# Fitting a minibinder to a methionine-rich DUF305 surface

A lone phenylalanine stands among the methionines of this binding site, a rigid ring on a flexible, greasy surface with a few charged groups. The target is a DUF305 domain-containing protein from Hyphomicrobiales, and the binder is an 89-residue minibinder that meets it with two helices.

Target sequence: MKRFTFSLFALGLLVASPALAQDHSGHAAGMAHDKTSAAYMEAMKRMDAAMASAPMSGKPGVDFAEMMIPHHQSAIDMAKAYLESGENDPTITKIARDVVASQEREIAELRDWLKAHGGQ

Starting binder: MSEKKKKKVEELKELVFQLKLRLRRLKRMLRRIKSNIEELKQGGDGGDDNEEDMMLYKMMADMLEGMIQFREMIIEHLEKRIEEIEKKA

Co-folded model of the target and the binder:
Amino acid sequence: MKRFTFSLFALGLLVASPALAQDHSGHAAGMAHDKTSAAYMEAMKRMDAAMASAPMSGKPGVDFAEMMIPHHQSAIDMAKAYLESGENDPTITKIARDVVASQEREIAELRDWLKAHGGQ
Amino acid sequence: MSEKKKKKVEELKELVFQLKLRLRRLKRMLRRIKSNIEELKQGGDGGDDNEEDMMLYKMMADMLEGMIQFREMIIEHLEKRIEEIEKKA
Repeated sequence: MKRFTFSLFALGLLVASPALAQDHSGHAAGMAHDKTSAAYMEAMKRMDAAMASAPMSGKPGVDFAEMMIPHHQSAIDMAKAYLESGENDPTITKIARDVVASQEREIAELRDWLKAHGGQ
Repeated sequence: MSEKKKKKVEELKELVFQLKLRLRRLKRMLRRIKSNIEELKQGGDGGDDNEEDMMLYKMMADMLEGMIQFREMIIEHLEKRIEEIEKKA
């Protein structure tokens, strides 16, 4: 856990901004982009629901891990949605692939930590 | 206002309503985390463990504040879109 930095967290939050700012509701200027924007909104909805249902135990490590798992899952979902969009910008594609690989690993580490500490 | 515009406005208003419900839950969680931070400050004799615990809660609070601000931006954009459709009706 001490290996986690704000740089990956901030990047995960930034991935959603361009699609939402344009508001392509009801218009199909590039159908792949409309579907990608909808996938971003759905990932945010799942994230919000998972965080709202997480118990706040009062143990900081448990609380952190329980919040970071759905956060990382949302970033992965958004990165995969971009990779499936067909846009293929080389910079964003590399970032999205890196997000998927690193944050899947971090979720596994967080879950292992919770199991070893009992979520207790 | 045409039926098409009425349905669009209804869809946008429902999205705003659902986002506001989600936003209230995030804000409640943030208040709980800030309360935990204040409790750690009052227990100032906790040493290094309190400092690490404080850092974790501050990271969680920073993340939630960003999430809240982003959802507030979306809500503001959608509310302006609704206003524009209703004024052109």

Every structure and outcome here is a computer prediction, not a laboratory measurement. Each variant makes one swap in the binder and is compared with the baseline, the best design up to that point.

## Arg71His

Arg71, on the binder's second helix, rests against the target's Met44 and forms a salt bridge with its Asp48. Against the baseline, the Arg71His variant loses heavily on predicted affinity. The binder docks differently, with histidine only grazing the target's Met78. Shorter and mostly neutral, histidine probably cannot replace arginine's reach and charge.

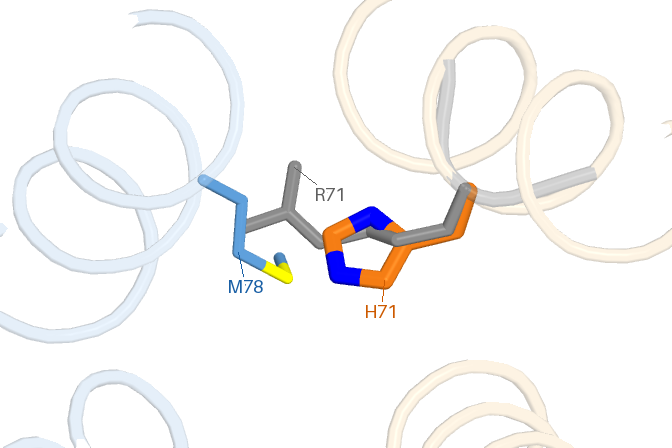
Arg71His near the target's Met78, with the old side chain overlaid in gray, the new one in orange and target residues in blue. Only one of the repeated predictions is pictured each time, with dashes for its possible hydrogen bonds; the description keeps to bonds found in a majority of the models.

## Asp53Asn

Asp53, early in the second helix, sits against the target's Pro60. Asp53Asn makes predicted binding essentially no different. Asparagine keeps the contact with a similar shape, suggesting that the negative charge contributes little. The baseline keeps Asp53.

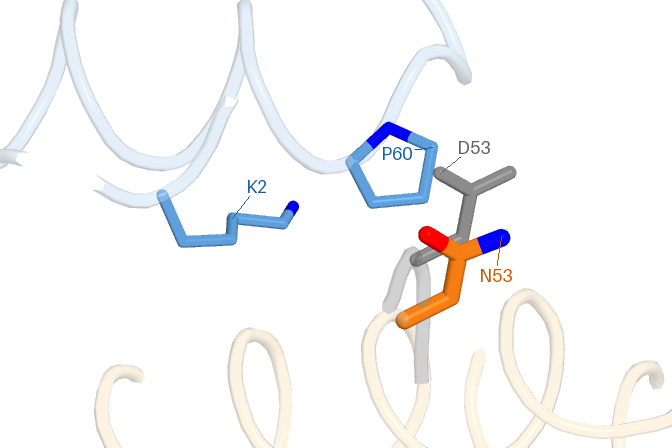
Asp53Asn with the target's Lys2 and Pro60.

## Met60Trp

The binder's Met60, also on the second helix, nestles against the target's Asp63, Phe64 and Met67. Modeling suggests that, upon Met60Trp, the binder loses much of its affinity. It adopts another pose, in which tryptophan meets the target's Gly61, Phe64, Leu110 and Trp113. The double ring is likely too bulky for the original space.

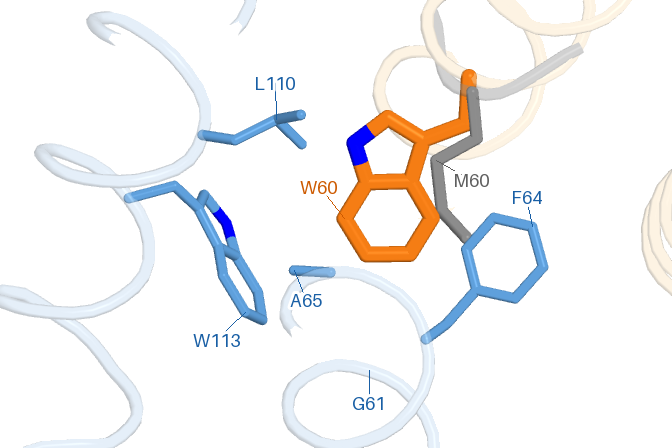
Met60Trp with the target's Gly61, Phe64, Leu110 and Trp113.

## Met60Leu

Leucine is next to replace the methionine lying against the target's Asp63, Phe64 and Met67. With Met60Leu, the binder is predicted to bind more tightly. Leucine touches the target's Phe64 and Met67 and also reaches its Met68. A compact hydrophobic side chain seems to fit this patch well, and it has less flexibility to give up on binding. This variant becomes the baseline.

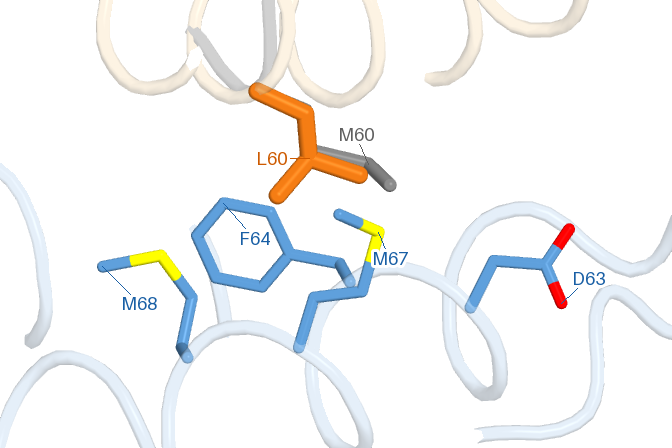
Met60Leu among the target's Asp63, Phe64, Met67 and Met68.

## Leu26Gln

Leu26, on the binder's first helix, only brushes the target's Asp48. Once Leu26Gln is introduced, the modeled interaction weakens sharply. Glutamine makes the same faint contact, but the binder shifts: its Arg71 leaves the target's Met44, its Arg22 nears the like-charged target Lys45, and its Phe70 meets the target's Ser17. Leucine may matter mainly by supporting the packing of the binder's own helices.

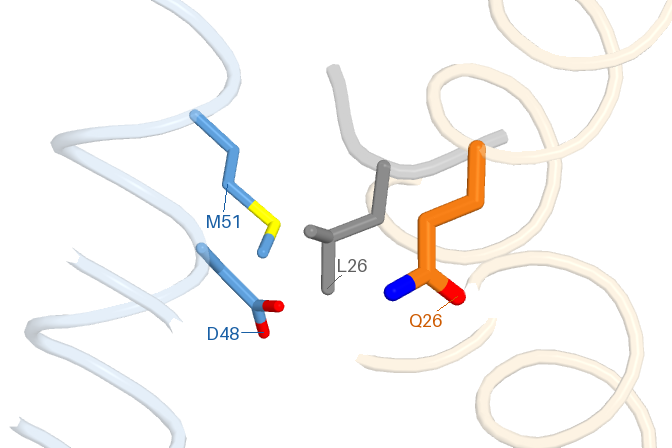
Leu26Gln beside the target's Asp48 and Met51.

## Arg25Met

Next door, the binder's Arg25 leans on the target's Ala52. Against the baseline, the Arg25Met variant roughly ties on predicted affinity. The pose shifts, methionine touches the target's Asp48 as well as Ala52, and the binder's Phe70 meets the target's Ala16. The charge here appears dispensable, but with no clear gain, arginine stays.

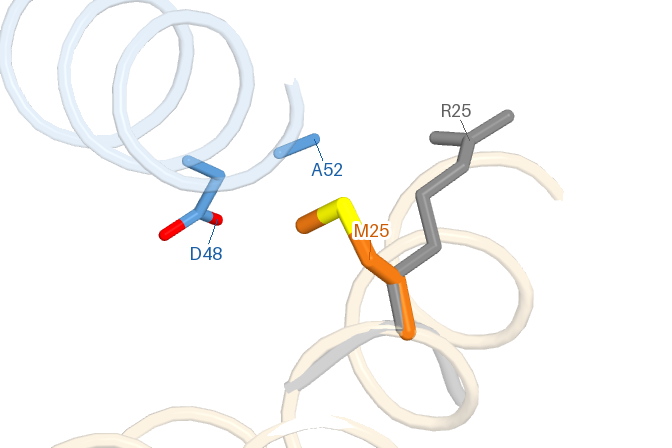
Arg25Met with the target's Asp48 and Ala52.

## Phe70Val

Phe70, on the second helix, presses against the target's Met44. Phe70Val makes predicted binding stronger. Valine hardly reaches Met44, so the contacts do not explain the gain. One possibility is that removing the ring lets neighboring side chains settle more comfortably. The baseline now carries Met60Leu/Phe70Val.

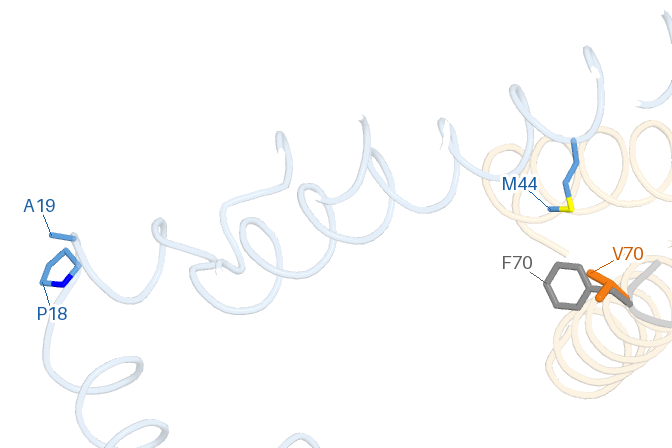
Phe70Val with the target's Pro18, Ala19 and Met44.

## Leu26Tyr

Back on the first helix, tyrosine replaces the leucine that skims the target's Asp48. Modeling suggests that, upon Leu26Tyr, the binder loses affinity. Tyrosine hydrogen-bonds to Asp48 and lies against both it and the target's Met51. However, the pose shifts, and the binder's Met29 loses Met51 while its Ile33 picks up the target's Met67. As with glutamine, replacing leucine seems to disturb how the helices sit, and a new hydrogen bond does not compensate.

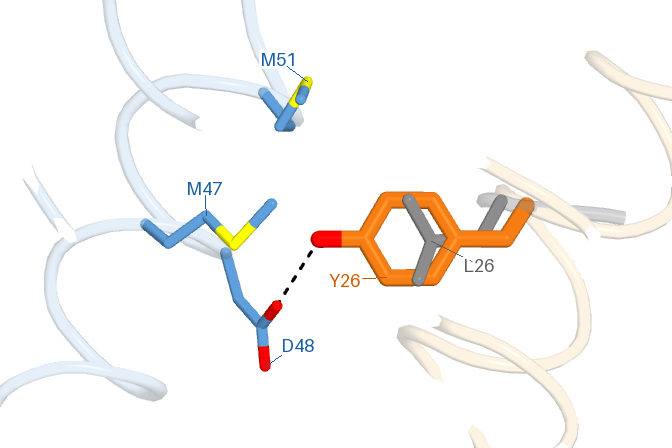
Leu26Tyr with the target's Met47, Asp48 and Met51.

## Lys87Arg

Lys87, near the binder's C-terminus, has no consistent contact with the target. With Lys87Arg, the binder is expected to bind about as tightly. Arginine finds no steady partner either, as suits an exchange of positive side chains away from the interface. The baseline is unchanged.

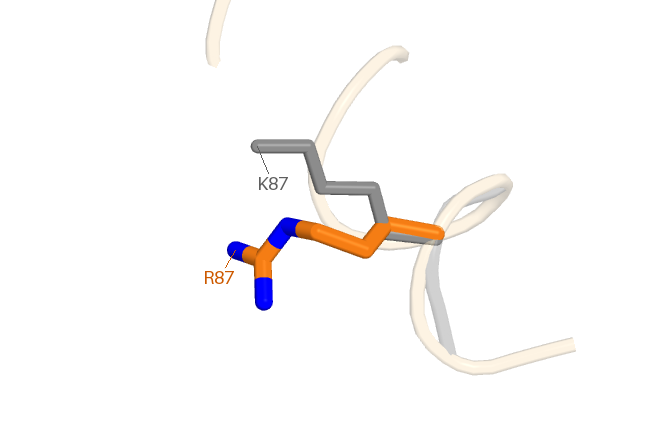
Lys87Arg, with no target residue close enough to show.

## Arg32Lys

Arg32, on the first helix, lies against Met56 in a target loop. Once Arg32Lys is introduced, the modeled interaction persists largely unaltered. Lysine barely reaches Met56, which suggests that this contact carries little weight. Arginine stays.

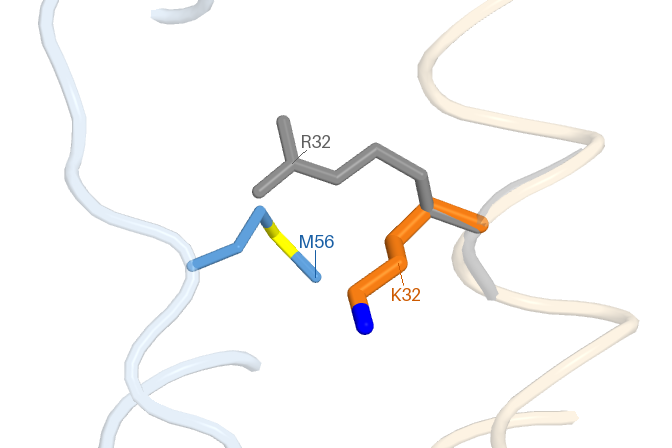
Arg32Lys beside the target's Met56.

## Met67Ile

The binder's own Met67, on the second helix, rests on the target's Met47 and Met51. Against the baseline, the Met67Ile variant loses on predicted affinity. Isoleucine keeps both partners, but the pose shifts. Because it branches close to the backbone, it may be unable to mold itself to these methionines as a long, flexible chain can.

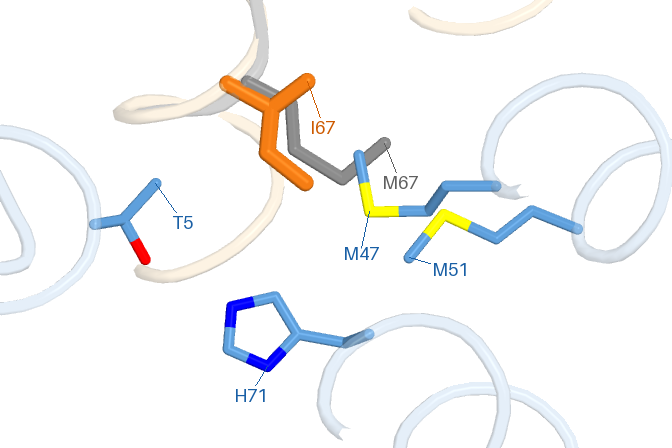
Met67Ile with the target's Thr5, Met47, Met51 and His71.

## Gly66Asp

The neighboring binder residue, Gly66, makes no lasting contact with the target. Gly66Asp leaves predicted binding about the same. The pose shifts, yet aspartate also lacks a stable partner, so this position probably has room for a charged side chain. The swap is not kept.

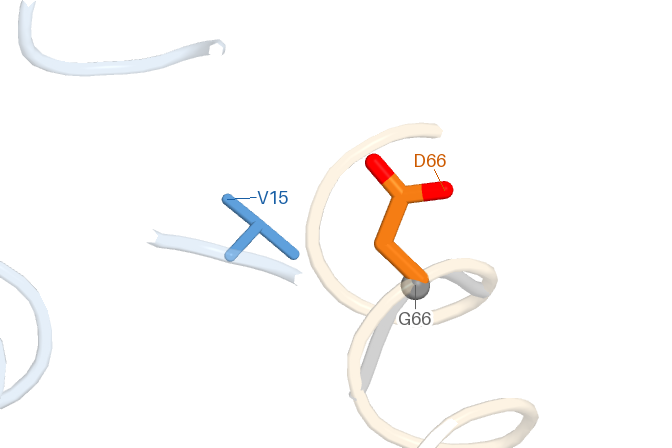
Gly66Asp near the target's Val15.

## Leu60Asn

In the current baseline, the binder's Leu60 touches the target's Asp63, Phe64, Met67 and Met68. Modeling suggests that, upon Leu60Asn, the binder loses affinity. Asparagine hydrogen-bonds to the backbone of Asp63 and keeps Phe64 and Met67, but loses Met68. The pose also shifts, bringing the binder's Ile33 onto the target's Met67. Asparagine is close to leucine in shape, so the likely cost is burying a polar amide among greasy neighbors.

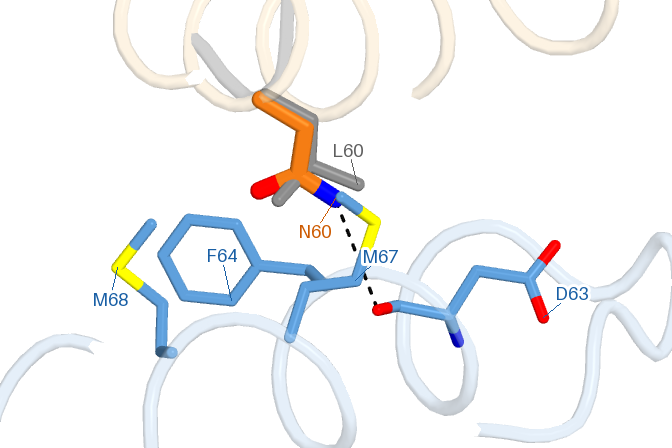
Leu60Asn among the target's Asp63, Phe64, Met67 and Met68.

## Met29Leu

Met29, on the binder's first helix, spans the target's Met51 and Met67. With Met29Leu, the binder is predicted to bind about as tightly. Leucine holds both and adds the target's Met56, which the binder's Ile33 gives up. One hydrophobic contact may simply offset the other, and the baseline keeps methionine.

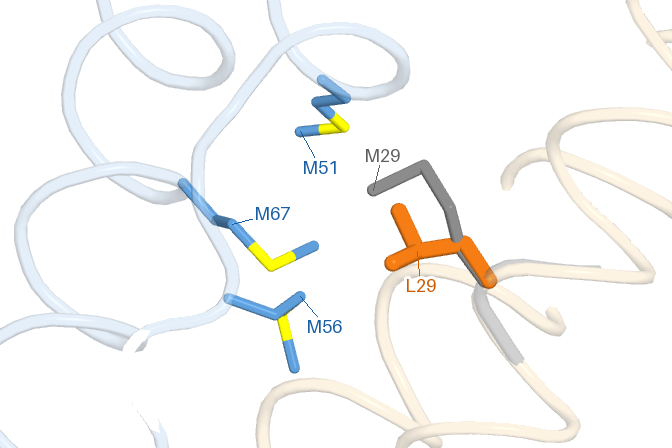
Met29Leu with the target's Met51, Met56 and Met67.

## Leu60His

Histidine now takes the place of the leucine cradled by the target's Asp63, Phe64, Met67 and Met68. Once Leu60His is introduced, the predicted interaction weakens greatly. No reliable binding pose emerges, so the new contacts cannot be read. A rigid, polar ring plausibly combines the shape problem of tryptophan with the polarity problem of asparagine.

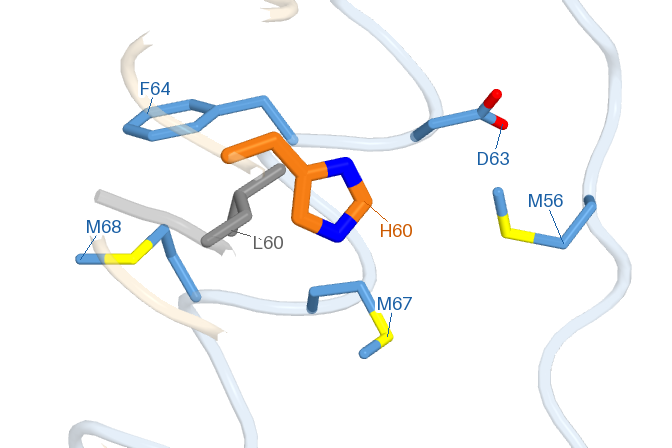
Leu60His with the target's Met56, Asp63, Phe64, Met67 and Met68.

## Leu56Thr

About a helical turn earlier, the binder's Leu56 covers the target's Pro60 and Phe64. Against the baseline, the Leu56Thr variant loses on predicted affinity. Threonine still touches both, but being smaller and partly polar, it probably buries their nonpolar rings less well.

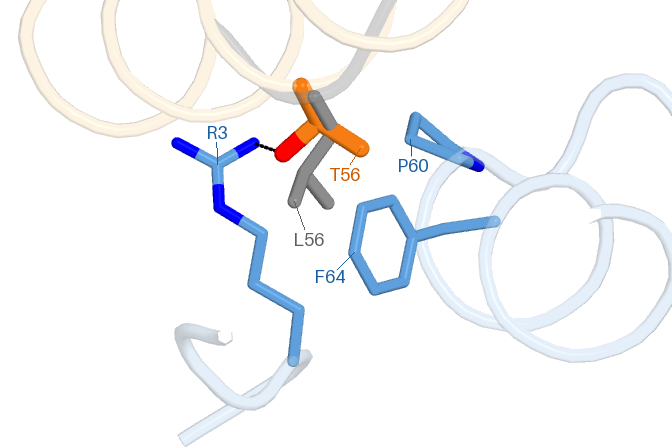
Leu56Thr with the target's Arg3, Pro60 and Phe64.

## Arg32Tyr

Tyrosine replaces the first-helix arginine that rests on the target's Met56. Arg32Tyr makes no clear difference to predicted binding. Tyrosine keeps Met56 and hydrogen-bonds to the target's Asp63 and the backbone of its Gly58. Elsewhere, the binder's Ile33 loses Met56 and its Met59 meets the target's Leu8. The new bonds may merely replace bonds to water, and the binder's Tyr57 already serves both partners. The baseline keeps arginine.

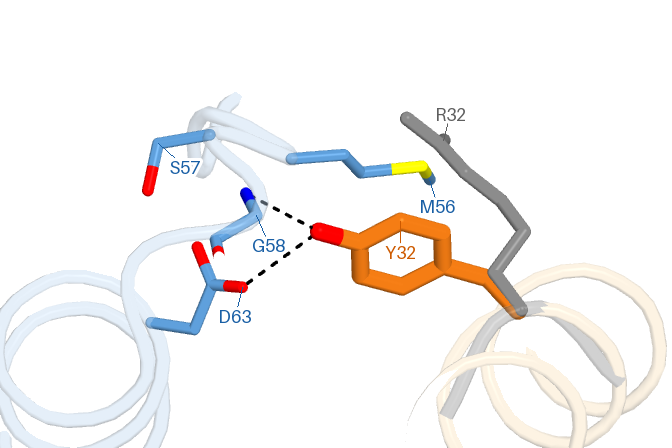
Arg32Tyr with the target's Met56, Ser57, Gly58 and Asp63.

## Leu56His

Histidine stands in for the binder leucine that lies across the target's Pro60 and Phe64. Modeling suggests that, upon Leu56His, the binder loses affinity. Histidine touches Phe64 but no longer Pro60. Together with the threonine result, this points to a position that needs a sizable nonpolar side chain.

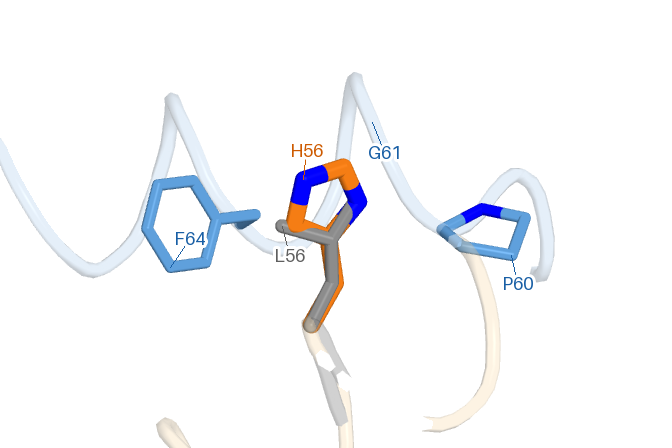
Leu56His with the target's Pro60, Gly61 and Phe64.

## The design that results

The best design is Met60Leu/Phe70Val. It is predicted to bind more strongly than the starting binder, and its interface is modeled with confidence.

Final binder: MSEKKKKKVEELKELVFQLKLRLRRLKRMLRRIKSNIEELKQGGDGGDDNEEDMMLYKMLADMLEGMIQVREMIIEHLEKRIEEIEKKA

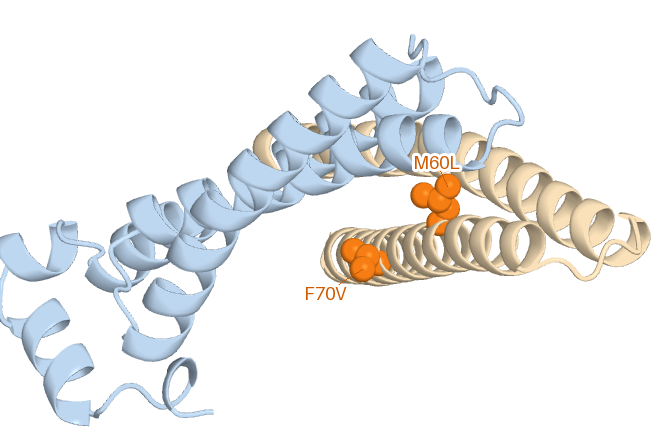
The final complex, with the target in pale blue, the binder in pale orange and the Met60Leu/Phe70Val side chains as orange spheres.

## What this target wants

The predictions favor a closely fitted hydrophobic core, supplied mainly by the binder's second helix. Position 60 does best with leucine against the target's Phe64, Met67 and Met68, ahead of methionine and of bulky or polar replacements. Position 56 prefers leucine over the target's Pro60 and Phe64, while position 67 prefers flexible methionine to isoleucine against the target's Met47 and Met51. At position 70, valine is favored over phenylalanine, for reasons that remain unclear.

Around this core, the models favor keeping the binder's Arg71, which pairs with the target's Asp48 and, in the final design, also hydrogen-bonds to the backbone of the target's Met44. On the first helix, Leu26 is worth preserving despite its slight contact, and position 29 accepts methionine or leucine. The binder's Arg22, Tyr57 and Met63 also line the interface, but no swap tests them. Binder positions 25, 32, 53, 66 and 87 tolerate the swaps tried without benefiting.

The predictions argue against polar groups or oversized rings in the core, and against judging a swap by its new hydrogen bonds. On this methionine-rich surface, they favor nonpolar side chains that fit without pushing the helices out of place.